Scientist: The target is a DinB family protein from an Eisenbacteria bacterium.

Target sequence: MKLTGDRYEALCADLDDALRALVAPLECDPALWTRRPARRPTAWSAGGHVAHLALCLEDARAGLERALDRLRAGALPPPPRRGPLEALFVRIAVQGGRLPRGGRTSPAFEPPAQATREDVLARLAREGRRHRALGLALAPSDRDRLWAPNPFRTSWHYRLPEMVRMHAVHARHHAALVRDIAAG

Starting binder: MSDDDKELVKEVVEFAKEVIDEYKSKGGNPAEVVDKVIDILVSFLKLWFGDSDDDEVAKDLIKLIKAELRKR

Folding the sequences together gives this model.
Amino acid sequence: MKLTGDRYEALCADLDDALRALVAPLECDPALWTRRPARRPTAWSAGGHVAHLALCLEDARAGLERALDRLRAGALPPPPRRGPLEALFVRIAVQGGRLPRGGRTSPAFEPPAQATREDVLARLAREGRRHRALGLALAPSDRDRLWAPNPFRTSWHYRLPEMVRMHAVHARHHAALVRDIAAG
Amino acid sequence: MSDDDKELVKEVVEFAKEVIDEYKSKGGNPAEVVDKVIDILVSFLKLWFGDSDDDEVAKDLIKLIKAELRKR
Repeated sequence: MKLTGDRYEALCADLDDALRALVAPLECDPALWTRRPARRPTAWSAGGHVAHLALCLEDARAGLERALDRLRAGALPPPPRRGPLEALFVRIAVQGGRLPRGGRTSPAFEPPAQATREDVLARLAREGRRHRALGLALAPSDRDRLWAPNPFRTSWHYRLPEMVRMHAVHARHHAALVRDIAAG
Repeated sequence: MSDDDKELVKEVVEFAKEVIDEYKSKGGNPAEVVDKVIDILVSFLKLWFGDSDDDEVAKDLIKLIKAELRKR
């Protein structure tokens, strides 16, 4: 799938599917919310993975809204040109649907100890809708011009369609981890 | 080597060939371009595997990528 503004609805539909895959086991078994991997009792619970995704989407959406304000004011520069390392990363991770194996979660995105199930699920669903609405308010070419810093490496960036694709990749990664916890 | 690792190598090599071909089309020195592209790929694999215990996998992938690009 091309990562362009004219494909935005398809990219949002893919994100919706990924978020559905993430939460489905927890809807079937609410007790899973607090369950941790048996071999790693200090690892995140299944609910922790969902809360982590909600934090990541909220942060990205806030950054995109700030970029949109700048775009509308004529103050957002064009997306920076990419060097070959960044371009390769986008090809392999974003387009290819993979996460780096050595990556670590920033403390800002660690799931909070006291996040309620209902609040986290509502926030996740809301952020999916907010990403969709943010881009649908723009012409396809403006979706390609809207960009925000890459949260993993702030000298890098994602355009809006790439950010939505990366959310889907990220959500599916954690969906697999939730399924592993569910299976025991 | 896993199927995921094989697919990663394929994608990385394909990207590298595109960069090399673009530079050659602009009159660039092929030997210098290949060496520069190899340096980029080494940096990418260090980033990709980071602090993981897969250092030997990264070394093996670098070797395979060099062999593929040197065929050109």

Colleague: All structures and outcomes here are computed, not measured, with each effect judged by comparing predicted interfaces.

Scientist: What does S43A/L47N do? On the binder's second helix, S43 touches target L85 and L47 touches target W156.

Colleague: It ranks lower than the start, which stays our template. A43 only grazes L85, and N47 leaves W156 for a faint contact with target R153. Both side chains shrink, probably leaving hydrophobic surface uncovered.

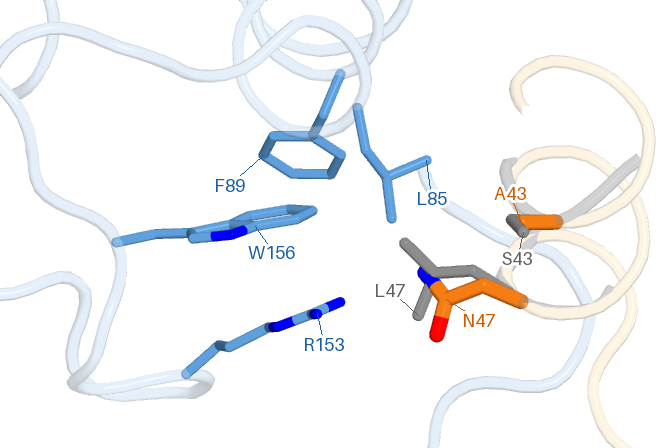
S43A and L47N near target L85, F89, R153 and W156, with old side chains gray, new ones orange and target residues blue. Here and below, any dashes link polar atoms that lie close in one sampled model; some don't hold up in repeat predictions, and the text doesn't count them.

Scientist: And F15N/L47G? F15, on the binder's first helix, lies against target P84, A87, L88 and R91, while L47 meets W156.

Colleague: Predicted binding is sharply reduced. The model cannot place the binder reliably, perhaps because both helices lose a large nonpolar side chain.

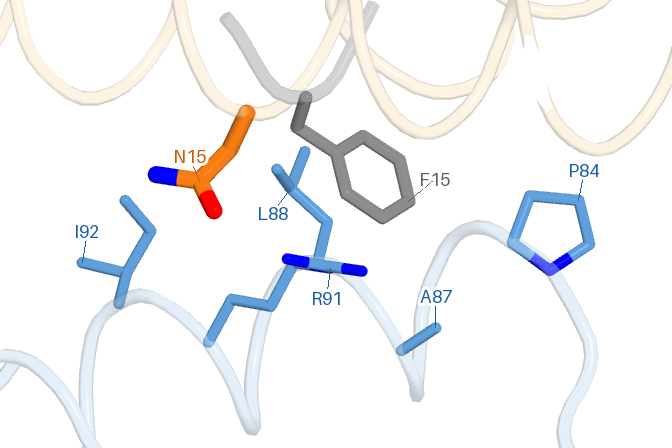
F15N with target P84, A87, L88, R91 and I92.

Scientist: Suppose F15N comes with S2V, at a binder loop residue with no stable target contact?

Colleague: That mutant ranks far lower. V2 brushes target R101. N15 hydrogen-bonds to R91 but loses the ring's other contacts, and one polar bond seems a poor substitute.

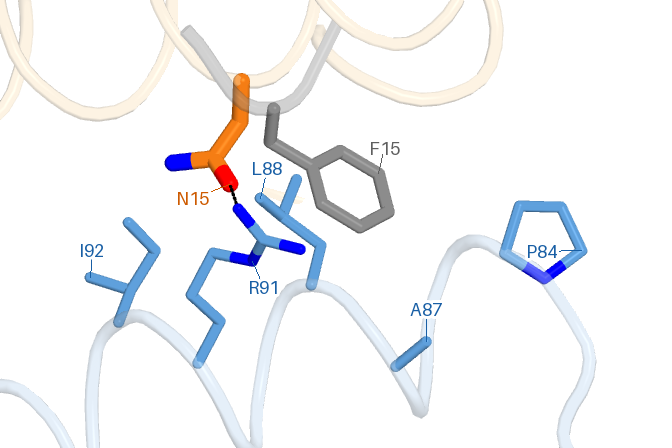
F15N beside target P84, A87, L88, R91 and I92.

Scientist: What about D5Y/E11Q in the first helix? D5 forms a salt bridge with target R101, and E11 rests on target I92.

Colleague: The pair is expected to hurt. Q11 keeps I92, but Y5 hardly reaches R101, and some packing on target P84 and L85 disappears. Removing two acids near target arginines may contribute.

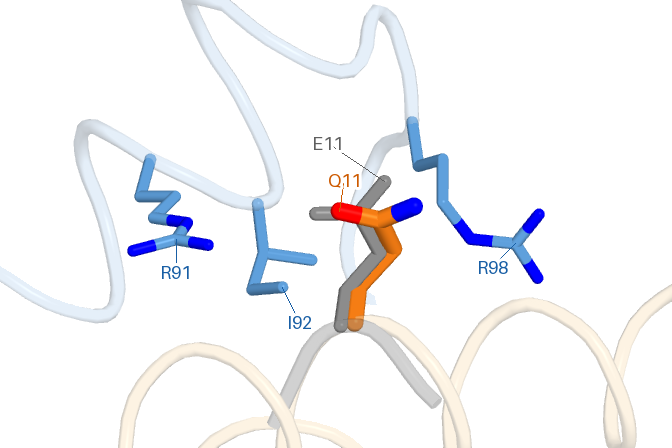
E11Q with target R91, I92 and R98.

Scientist: Then F15G/E18K, replacing the ring and its neighbor E18, which pairs with target R91?

Colleague: A predicted loss. G15 scarcely touches R91, and K18 has no lasting contact. Missing packing and a reversed charge could both matter.

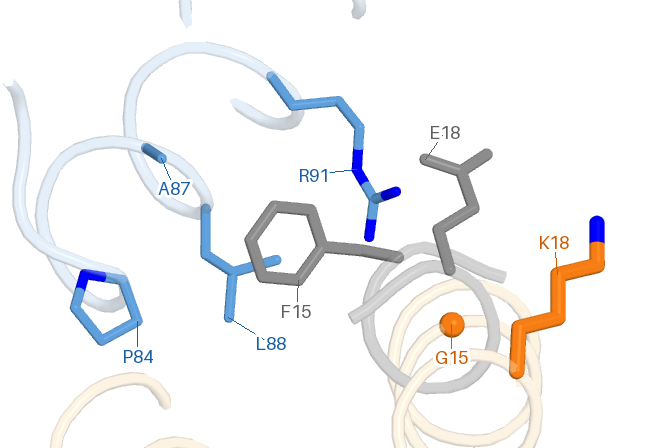
F15G and E18K with target P84, A87, L88 and R91.

Scientist: How does D5L/F15L fare, with leucines replacing the R101 partner and the ring?

Colleague: It ranks much lower. L5 only skims R101, L15 retains just R91, and binder F44 loses target F89. Leucine apparently cannot span the ring's patch, though the missing salt bridge confounds that reading.

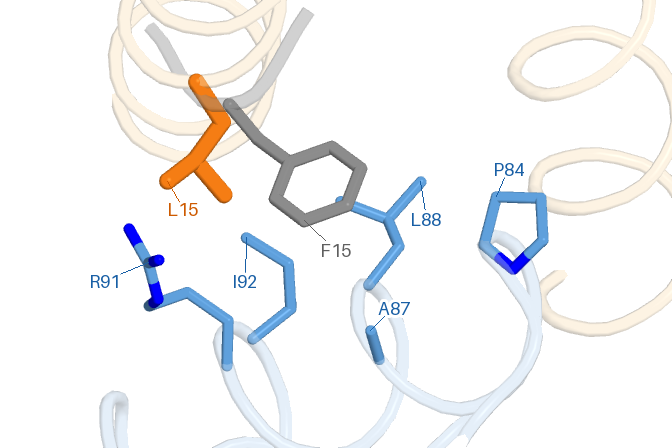
F15L with target P84, A87, L88, R91 and I92.

Scientist: What of V12I/S43E? Binder V12 sits on target I92, and S43 on L85.

Colleague: Predicted binding is improved, and this becomes the template. Both positions keep their partners, so the contacts don't explain the gain. Isoleucine may fit more snugly, or glutamate may favor the helix.

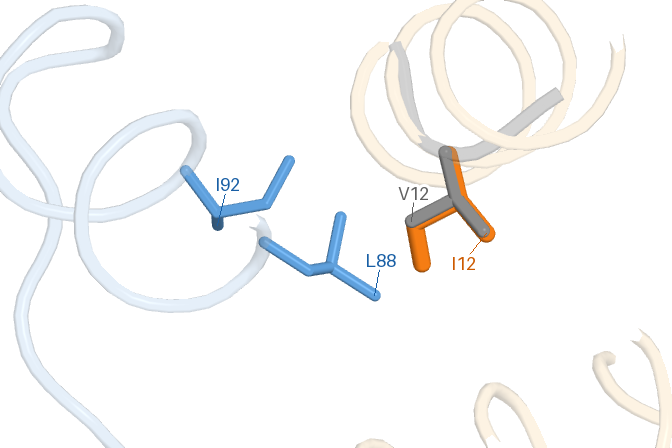
V12I with target L88 and I92.

Scientist: On that template, L8V/I40M? Binder L8 contacts target I92, and I40, on the second helix, covers P84 and L85.

Colleague: It ranks lower. M40 keeps both partners and V8 adds target R98, but binder I12 shifts from I92 to L88. The fit around I92 may suffer.

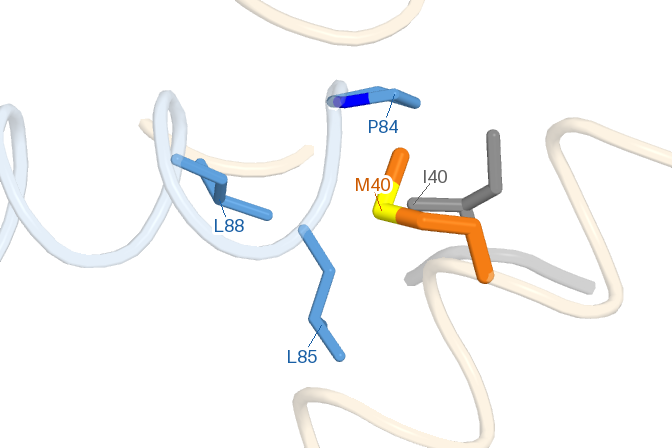
I40M with target P84, L85 and L88.

Scientist: And F15Y/L47R? F15 has its usual patch, and in this template L47 lies against target F152, R153 and W156.

Colleague: Predicted binding is reduced. Y15 preserves the packing and hydrogen-bonds to the P84 backbone, and binder D54 pairs with R101. However, R47 gives up its packing and sits near the like-charged R153, which plausibly outweighs those additions.

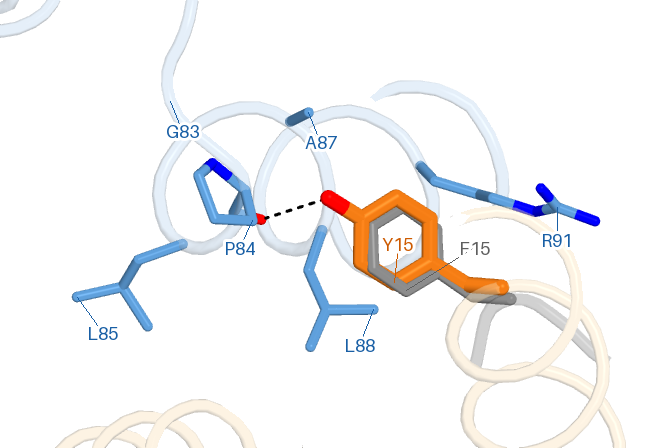
F15Y with target G83, P84, L85, A87, L88 and R91.

Scientist: What happens with D4E/S25A in the first helix? D4 bridges to target R98 and R101, while S25 has no regular partner.

Colleague: The ranking is essentially unchanged, so the template stays. A25 remains off the interface and E4 barely reaches R101, suggesting D4's salt bridges are dispensable.

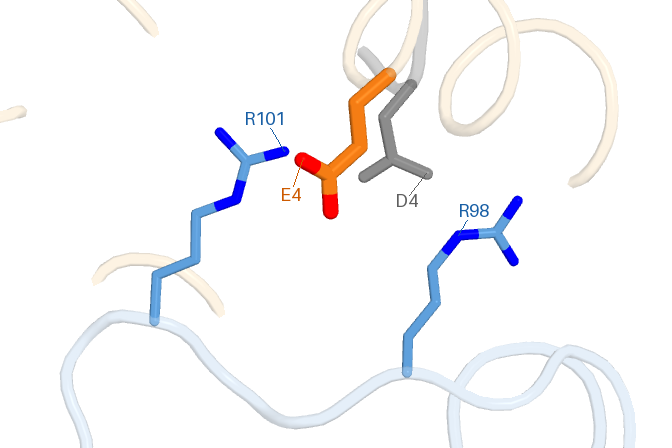
D4E with target R98 and R101.

Scientist: How about I40V/L47M, changing the residues over P84 and L85 and over F152, R153 and W156?

Colleague: No clear predicted change, and neither is kept. V40 holds both partners and M47 holds W156, while binder E11 and D54 gain salt bridges to R91 and R101. Similar hydrophobic side chains seem tolerated.

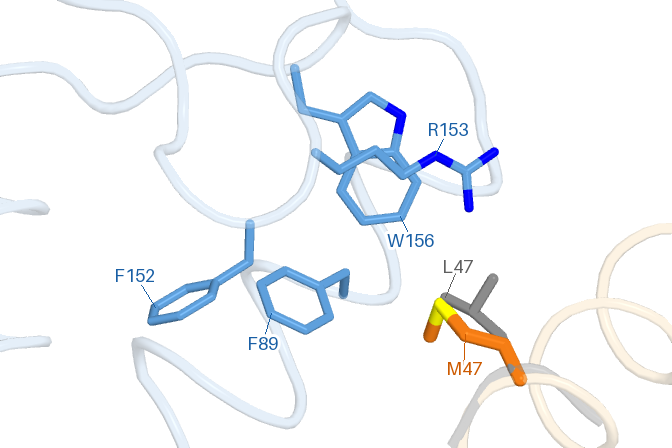
L47M with target F89, F152, R153 and W156.

Scientist: And L47M with E11D? Binder E11 now pairs with target R98.

Colleague: Again it ranks about level, and the template stands. D11 keeps the bridge, and M47 packs against target F89, F152 and W156. Preserving charge at one site and hydrophobicity at the other appears sufficient.

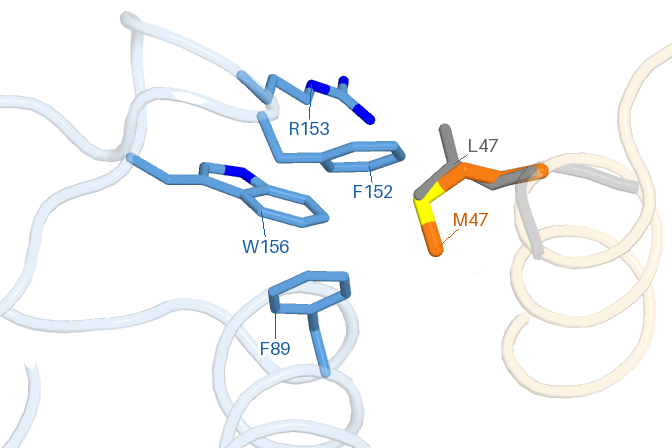
L47M beside target F89, F152, R153 and W156.

Scientist: What if those same positions become E11I/L47E?

Colleague: That brings a large predicted loss. I11 trades the R98 bridge for packing on R91 and I92. E47 bridges to R153 but abandons the aromatic residues, and binder W48 loses target A93. A charge probably suits that aromatic patch poorly, though E11I may share the blame.

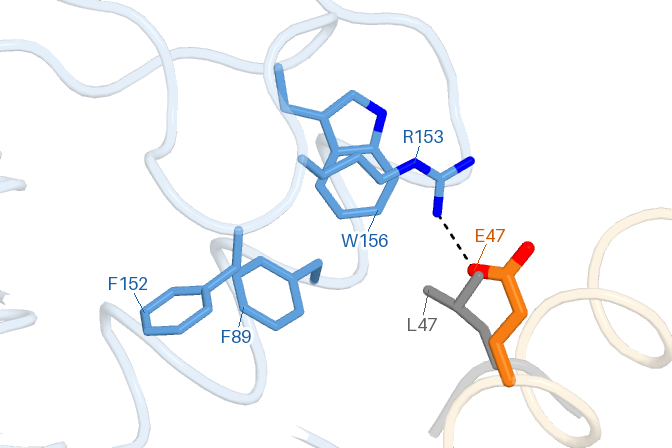
L47E with target F89, F152, R153 and W156.

Scientist: What about L47E/W48Q? Next to L47, binder W48 nestles among target F89, I92, A93, R98, L99 and P100, and its backbone hydrogen-bonds to those of R101 and G102.

Colleague: It is expected to hurt badly, and no dependable binding arrangement emerges. Glutamine probably cannot fill the tryptophan's space, but L47E prevents a separate verdict.

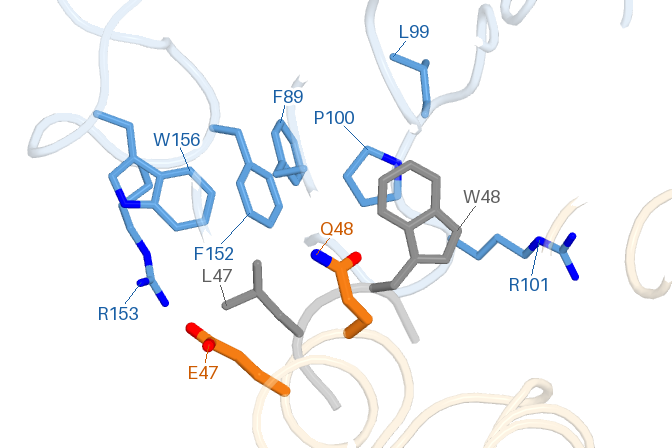
W48Q and L47E laid onto the template's pose, with target F89, L99, P100, R101, F152, R153 and W156.

Scientist: And V19L/D54E? Neither V19, in the first helix, nor D54, in a binder loop, consistently touches the target.

Colleague: This ranks higher and becomes the template. L19 reaches target P84, E54 bridges to R101, and binder D51 hydrogen-bonds to the target's G103 backbone, although F15 loses P84 and I40 loses L85. Longer side chains probably extend the interface at both edges, but their contributions can't be separated.

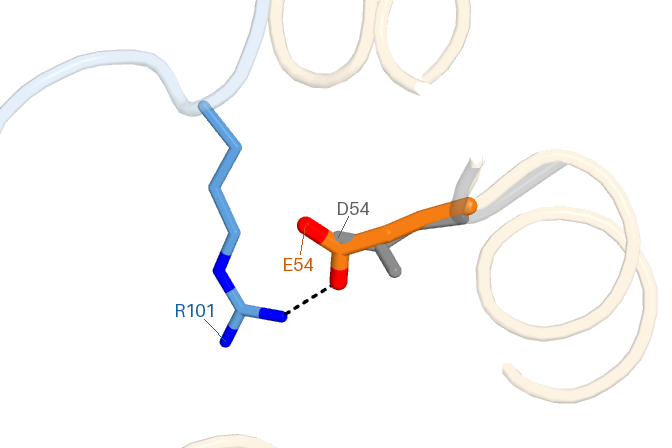
D54E with target R101.

Scientist: Which design is best overall?

Colleague: The one carrying V12I/V19L/S43E/D54E. It ranks far above the start, with a confidently predicted interface.

Its sequence: MSDDDKELVKEIVEFAKELIDEYKSKGGNPAEVVDKVIDILVEFLKLWFGDSDEDEVAKDLIKLIKAELRKR

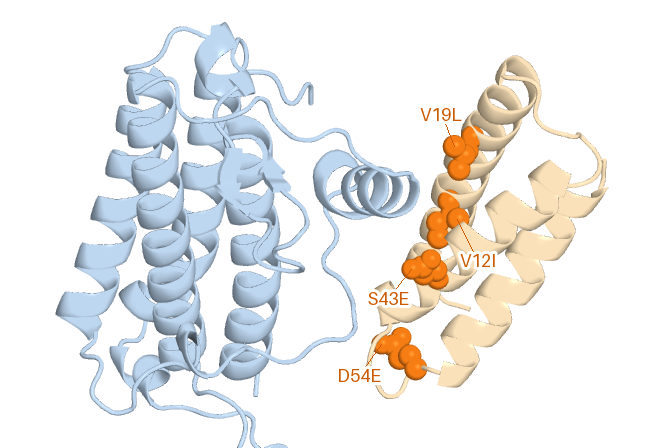
The whole final complex, with the target pale blue, the binder pale orange and side chains that differ from the start as orange spheres.

Scientist: So what does this target want from a binder?

Colleague: The predictions favor a hydrophobic core against the target helix from P84 to A93. Binder F15 and F44 supply broad rings, L8 and I12 cover I92, and L19 and I40 meet P84, with E43 on L85. W48 lodges between that helix and the following loop, and position 47 suits leucine or methionine against target F152 and W156.

Around the core, they favor acids facing target arginines: binder D5 and E54 toward R101, E11 toward R98, E18 toward R91 and D51 toward R104. They disfavor smaller residues at 15, polar or charged ones at 47, replacing W48 with glutamine, and removing the acids at 5, 11 or 18. Since mutations always came in pairs, these individual preferences remain inferences.